# Nanobody replacements against a DUF1653 domain-containing protein

The target was a DUF1653 domain-containing protein from Candidatus Woesebacteria.

Target sequence: MDHSTKKLDQQIAQAIQKVDIGGVYYHYKNSEKFYVVESVGFLEATEEVCVVYRALYDKGIVWVRTLENFIEKIGDTSRFVKVS

Starting nanobody, numbered sequentially along the chain: EVQLVESGGGLVQAGGFLRLSCELRGSISSNGLDAWFRQAPGKEREFVAGMRDGTTFSEFVKGRFTISRDNAKSTVYLQMSSLKPEDTAIYFCARGGLRRRGGFVSTEWYWGRGTQVTVSS

Computed backbone of the complex, before any changes:
């Protein structure tokens, strides 16, 4: 597996074209619960790009999903829908 | 150089109202995100309300607290109404900035020192 900084930088650049850092989203199953994307990063073992996001409700738990999973289309909608 | 200064807290009777202010002194590379959190004695800090690009988010204290922003004054507000003793806490404002390092971009939170709100019965 190639850990070169150049390849990783390219993956991050592509990720921020697909997800908005600082953007606010809801999960398609519950449009009343909001999350903010705080950053993107890598799962070290696999070099998969992940989205780090925080709930804007309750205790503000931080969640992580792979980028591919976060942006996945579910029928006519996206798993996470951008509000702003 | 970057400082968030809360004001407007104090002692108020139940059923009353307060408006908290949070002035940004200095400059940040804003991502447009503003929020209020609170922490009661012996409890963890919890989210109260937020906004980004004119859209507000509030799950806690539905209908009683409203966040707003005055860009000309670099100030974010929390309008609190129908206050209850359980709203007693230190209220903290937070503002989101963009942090760029080595091609990576992330949200960096800037926090105020907090302002005490005490609601008596």
């Amino acid at each position: 597996m190639d850990h070169s900084t150049k390849k990783l930088d390219q993956q991050i650049a592509q990720a921020i074209q697909k997800v908005d850092i600082g953007g606010v989203y809801y999960h398609y199953k519950n449009s009343e619960k909001f999350y903010v994307v705080e950053s993107v990063g890598f799962l070290e073992a696999t070099e998969e790009v992940c989205v780090v996001y925080r709930a804007l409700y309750d205790k503000g738990i931080v969640w992580v999903r792979t980028l591919e999973n976060f942006i996945e289309k579910i029928g006519d909608t996206s798993r996470f829908v951008k509000v702003s | 150089e970057v400082q968030l200064v809360e004001s407007g807290g104090g002692l108020v009777q139940a059923g009353g109202f307060l408006r908290l202010s949070c002035e940004l002194r200095g400059s940040i590379s804003s991502n447009g995100l503003d929020a209020w959190f609170r922490q009661a004695p012996g409890k963890e800090r919890e989210f109260v309300a937020g906004m980004r690009d004119g859209t507000t988010f509030s799950e806690f204290v539905k209908g009683r607290f409203t966040i707003s922003r005055d860009n000309a004054k670099s100030t974010v507000y929390l309008q609190m109404s129908s206050l209850k003793p359980e709203d007693t806490a230190i209220y903290f404002c937070a503002r989101g900035g963009l942090r760029r390092r080595g091609g990576f971009v992330s949200t960096e939170w800037y926090w105020g020192r907090g302002t005490q709100v005490t609601v008596s019965s």

All structures and binding effects described here came from computational prediction, and none was measured in a laboratory.

## Step 1: T56V

Binder T56, in CDR2, had no consistent contact with the target. Replacing it with valine raised computed binding, and the variant became the incumbent. V56 rested against target F34. Valine has threonine's shape with a methyl in place of the hydroxyl, which probably suited this aromatic neighbor.

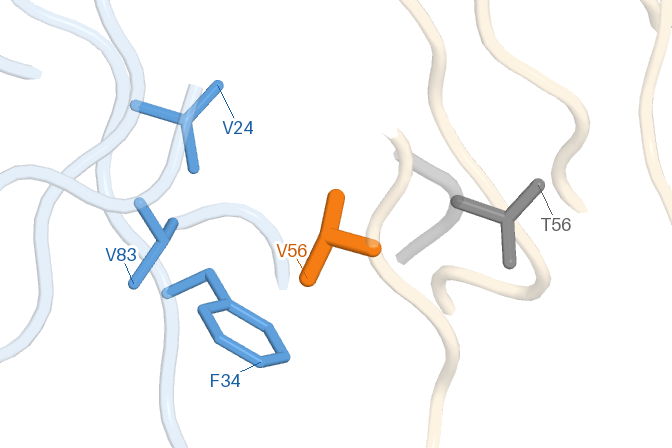
T56V near target V24, F34 and V83, with the old side chain gray, the new one orange and target residues blue. These views use one predicted model apiece and draw its polar contacts as dashes; the description keeps to bonds found in a majority of the models.

## Step 2: L33Y/G103L/T107H

Binder L33 in CDR1 lay against target V24. In CDR3, G103 grazed target I12 and I16, while T107 contacted target E38 and hydrogen-bonded to its backbone. The variant ranked far worse and was dropped. It had no reliable modelled pose, so new contacts could not be read. Larger side chains at the close-fitting positions 33 and 107 may have clashed, but no replacement was isolated.

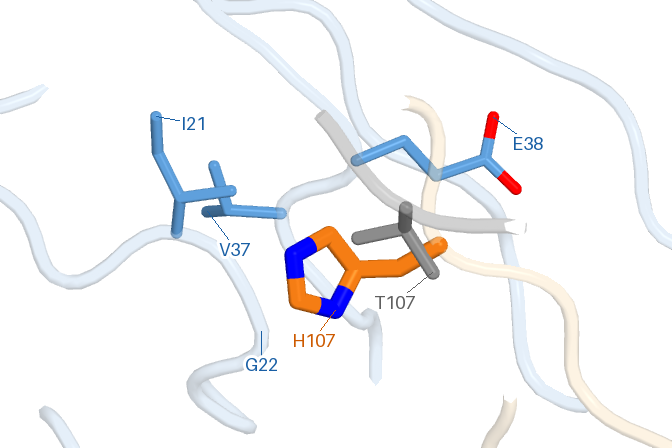
T107H with target I21, G22, V37 and E38.

## Step 3: V56L

The incumbent's V56 touched target F34. Leucine here made a poorer predicted binder, so valine stayed. The longer side chain held no lasting contact, although binder F57 now met target V24 and F34. Hydrophobicity alone was apparently insufficient, and valine's compact, branched shape may have mattered.

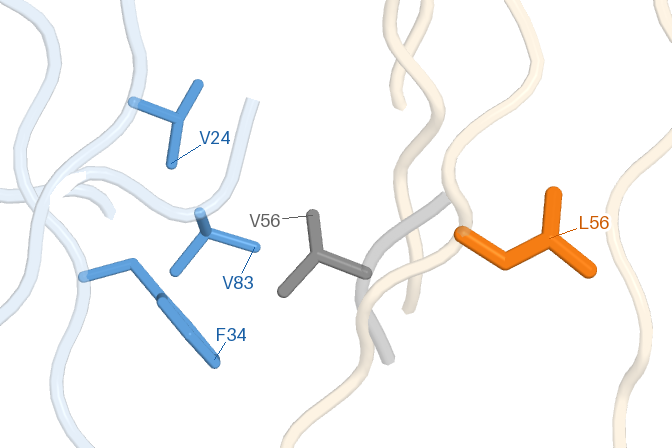
V56L beside target V24, F34 and V83.

## Step 4: V56K/G103R/S106G

Binder V56 sat against target F34, G103 skimmed target I12 and I16, and S106 brushed target E38 and S39. Computed binding went down, and the incumbent stood. R103 formed a salt bridge with target D9, but K56 lost the F34 contact and G106 made only faint contacts. Placing a charge by a hydrophobic patch may have cost more than the salt bridge returned.

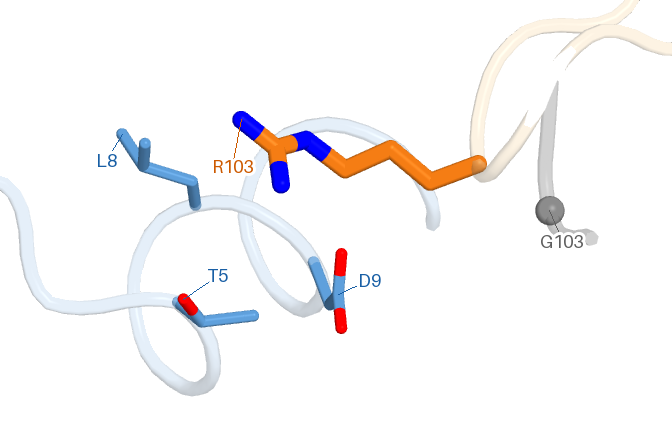
G103R near target T5, L8 and D9, with the old binder overlaid on the new pose.

## Step 5: V105R

Binder V105 in CDR3 leaned on target I21. The arginine variant ranked worse and was set aside. R105 only grazed target I16, I21 and E38 through V40, forming no salt bridge, and binder V56 lost target F34. A long, charged side chain seemed a poor substitute for a small hydrophobic contact.

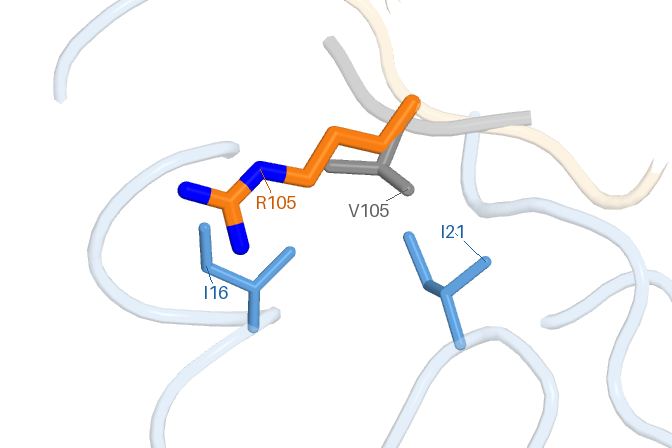
V105R with target I16 and I21.

## Step 6: R52N/G54S/T107N

Binder R52 in CDR2 formed a salt bridge with target D20 and a hydrogen bond to the target's G22 backbone, though it also lay near the positive target K82. Binder G54 brushed target S84, and T107 bonded to the backbone of target E38.

The result was a poorer predicted binder and was not kept. N52 and S54 made only marginal contacts around target V83, while N107 retained a backbone-to-backbone bond with E38. Losing the D20 salt bridge was a plausible cause, though it was not tested alone.

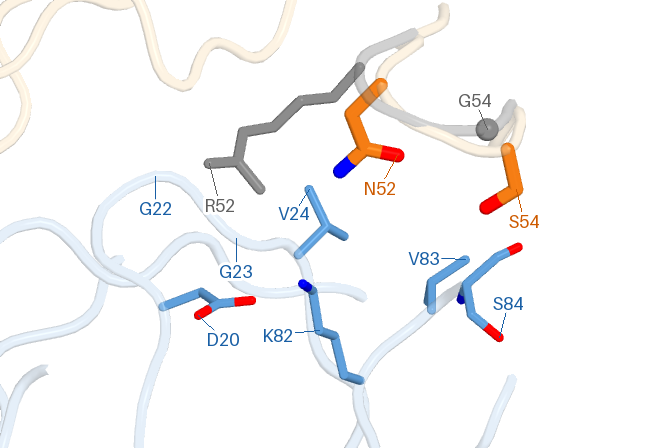
R52N/G54S among target D20, G22, G23, V24, K82, V83 and S84.

## Step 7: M51T

Binder M51 in CDR2 had only a glancing contact with target S84. With threonine, computed binding fell, and methionine was retained. T51 did not engage the target, and binder L33 and V56 lost target V24 and F34, respectively. The effect may have been indirect, through the support that methionine gave the loop.

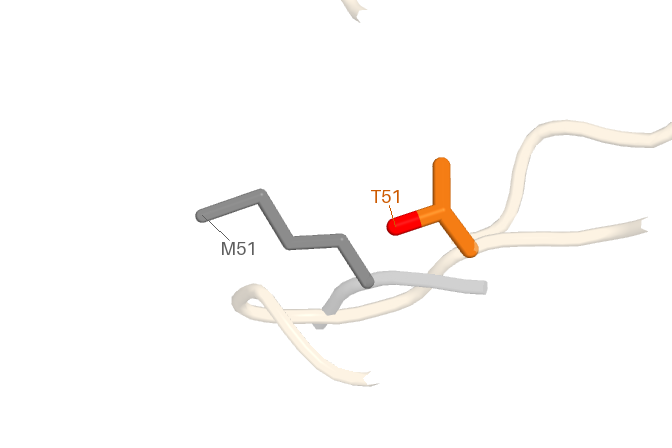
M51T, with no target residue near enough to draw.

## Step 8: G96L

Binder G96 in CDR3 had no regular partner on the target. The leucine variant ranked better and took over as the incumbent. L96 lightly touched target G22 and V36, while binder T107 lost its backbone-to-backbone bond with target E38. These contacts hardly explained the gain, though leucine may have filled a gap or stiffened the loop.

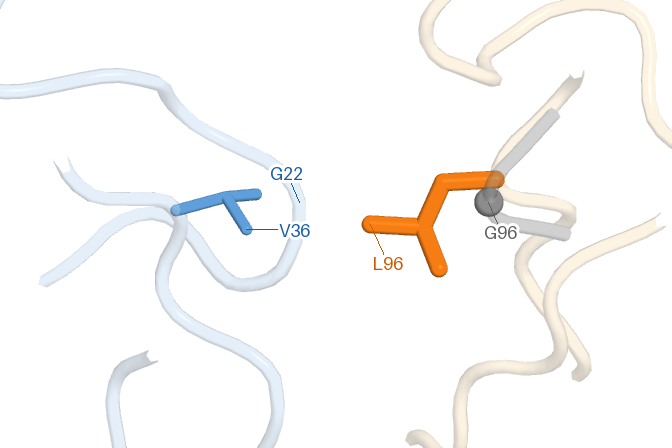
G96L next to target G22 and V36.

## Step 9: N31D/L98V/G103L

Binder N31 in CDR1 was clear of the target, L98 skimmed target I21 and G22, and G103 grazed target I12 and I16. Together the replacements gave a better predicted binder, which became the incumbent.

L103 settled against D9 and A13 on a target helix, while D31 and V98 behaved much like their predecessors. Binder framework residues F37 and F47 gained contacts with target L56 and F34, respectively. The helix contact was a likely contributor, but credit could not be divided. G103L had also been part of step 2, so that loss probably involved L33Y or T107H.

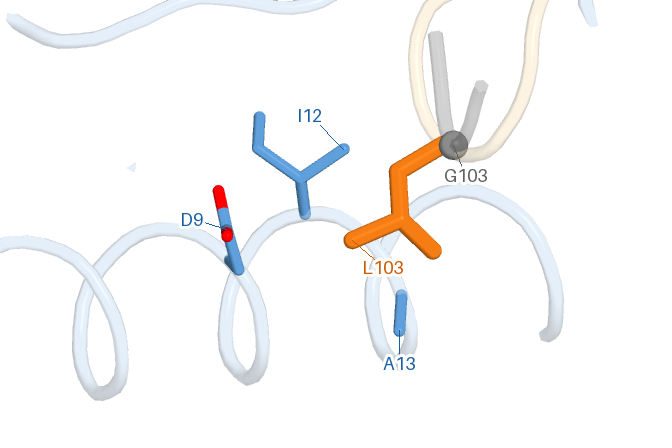
G103L with target D9, I12 and A13.

## Step 10: S106T

Binder S106 no longer touched the target with any consistency. Threonine left computed binding about level, and the incumbent stayed. T106 found no partner either, so its extra methyl probably had little to act on.

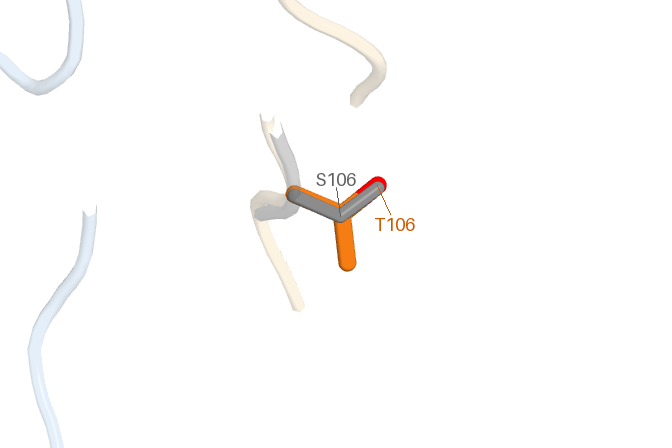
S106T, with no target residue within drawing range.

## Step 11: G54W

Binder G54 hydrogen-bonded to target S84 through its backbone. The tryptophan variant ranked about the same and was not adopted. W54 covered target V24, V83 and S84, but the framework contacts gained in step 9 disappeared, as did the bond from binder R52 to the target's I21 backbone. Gains and losses may have cancelled.

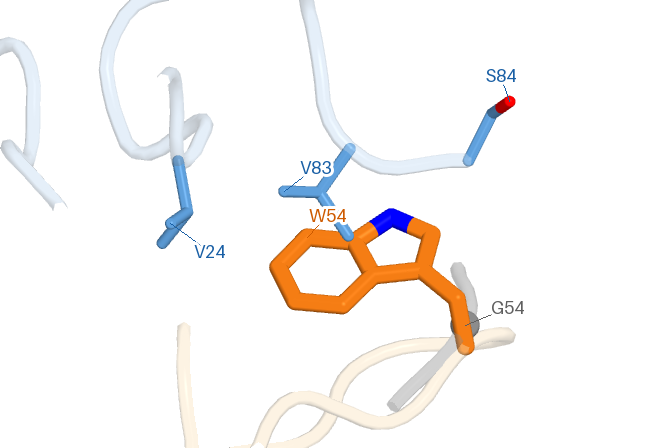
G54W beside target V24, V83 and S84.

## Step 12: L96V

By now binder L96 rested on target V36. Shortening it to valine gave neither a better nor a poorer predicted binder, and leucine remained. V96 only just reached V36, suggesting that having an aliphatic side chain here mattered more than its length.

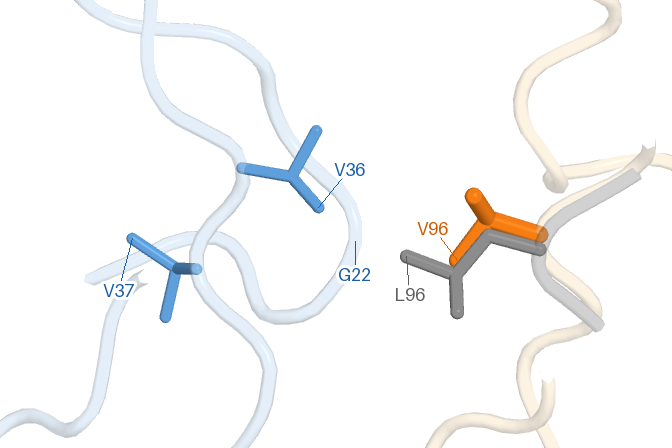
L96V near target G22, V36 and V37.

## Step 13: L33I/V56G/L103T

Binder L33 contacted target V24, V56 met target F34 and V83, and L103 lay along target D9 and A13. Computed binding declined, leaving the incumbent in place. I33 kept V24 and added target V36, but G56 lost both partners and T103 held only A13. Reduced hydrophobic contact at two sites was a reasonable explanation, though neither was isolated.

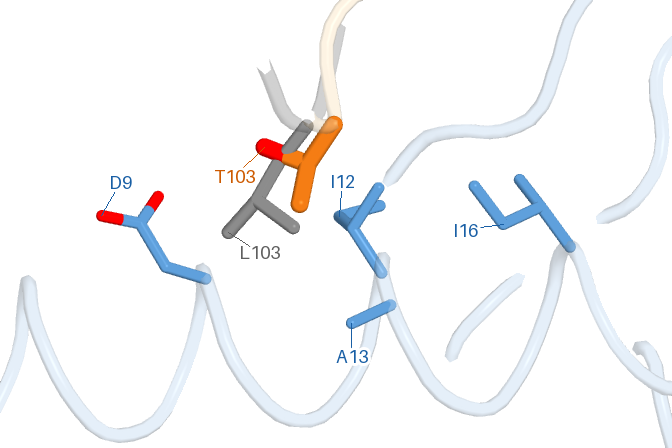
L103T with target D9, I12, A13 and I16.

## Step 14: R52K/V56S/L103T

Binder R52 paired with target D20 and bonded to the backbone of target I21 and G22. Binder V56 touched target F34 and V83, and L103 touched target D9 and A13. The variant ranked roughly level with the incumbent, which was kept.

The pose shifted. K52 lay against target V24 and S84 without the salt bridge, S56 had no stable contact, and T103 merely brushed target I16. New contacts from binder L33 to target V36 and L56 may have compensated, so this step said little about each replacement in the earlier pose.

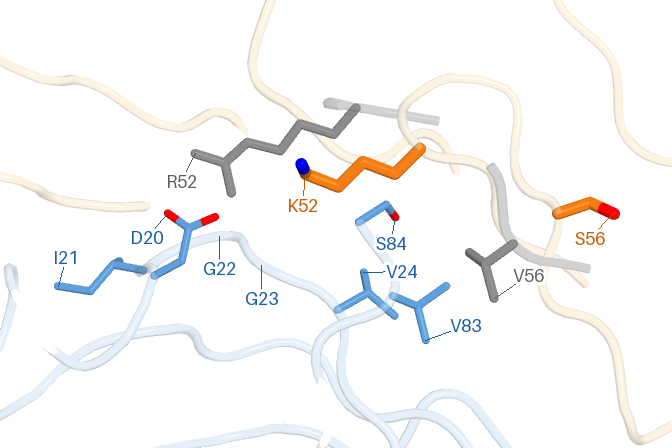
R52K/V56S among target D20, I21, G22, G23, V24, V83 and S84.

## Step 15: L33K/F57L/L103W

Binder L33 sat on target V24, F57 in CDR2 grazed target F34, and L103 met target D9 and A13. This combination was a far poorer predicted binder and was discarded.

K33 stretched along target G22 through V24 and hydrogen-bonded to target S84, while binder R52 lost its hold on G22. Binder L57 touched target V83, and W103 touched target I12 in place of D9 and A13. The lysine may have crowded R52 and repelled its charge, although the other replacements could have contributed.

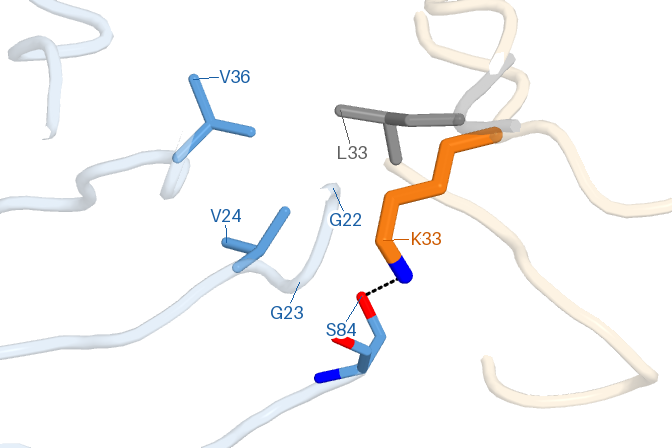
L33K with target G22, G23, V24, V36 and S84.

## Step 16: R52K/D53G/G97D

Binder R52 held its salt bridge to target D20 and its bonds to the target's I21 and G22 backbone. Binder D53 paired with target K82 but also sat near the negative D20, and G97 had no settled contact. Computed binding went up, and the variant became the incumbent.

K52 kept the salt bridge and the G22 contact without the backbone bonds, and neither G53 nor D97 engaged the target. Binder V56 gained target V24, and V98 closed on target I21. Relief of the repulsion between D53 and D20 may have helped, but the replacements were not separated.

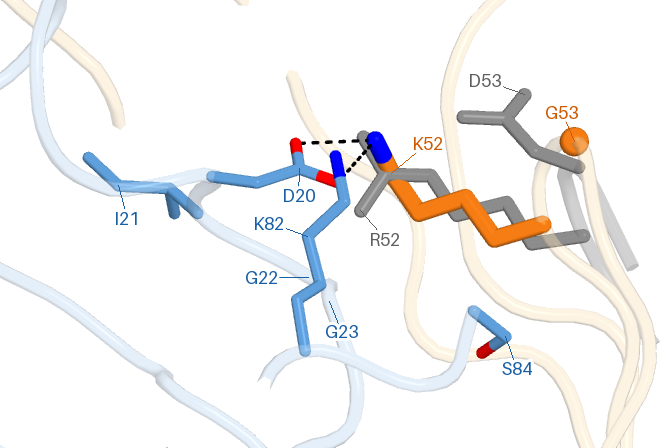
R52K/D53G near target D20, I21, G22, G23, K82 and S84.

## The final design and what the target favored

The best design overall came from step 16 and carried N31D/R52K/D53G/T56V/G96L/G97D/L98V/G103L. It ranked far better than the start, with a confidently predicted interface.

Final sequence: EVQLVESGGGLVQAGGFLRLSCELRGSISSDGLDAWFRQAPGKEREFVAGMKGGTVFSEFVKGRFTISRDNAKSTVYLQMSSLKPEDTAIYFCARLDVRRRGLFVSTEWYWGRGTQVTVSS

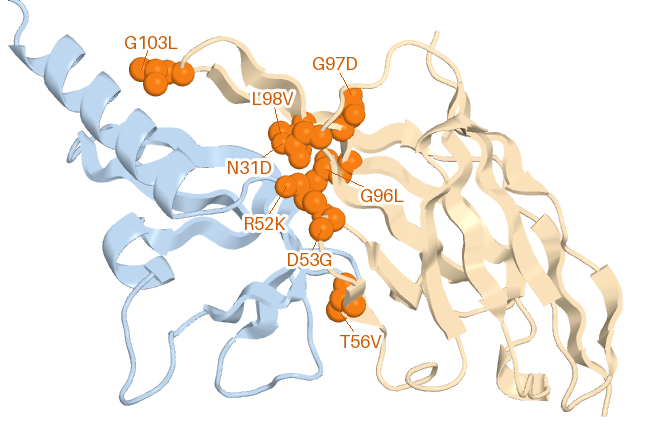
The whole final complex, with the target pale blue, the binder pale orange and side chains that differ from the start as orange spheres.

The predictions favored modest hydrophobic side chains over the target's strands. Valine at binder position 56, against target V24, F34, V83 and S84, and leucine at 96, against target V36, had the clearest support because each helped alone. Valine served about equally at 96. Binder L33 covered target V24 and V36, V98 and V105 met target I21, and L103 reached the target helix at D9 and A13. Framework F37 and F47 covered target L56, with F47 also on target F34.

The favored pose also had polar anchors. A positive side chain at binder 52 paired with target D20, binder E44 paired with target K59, and binder T107 and W109 hydrogen-bonded to target E38.

The predictions argued against leucine at binder 56, arginine at 105 and threonine at 51, and showed no benefit from extra bulk at 54 or 106. On weaker evidence from combined replacements, they favored avoiding tyrosine or lysine at binder 33, histidine at 107, a neutral residue at 52, and an acidic one at 53 beside target D20.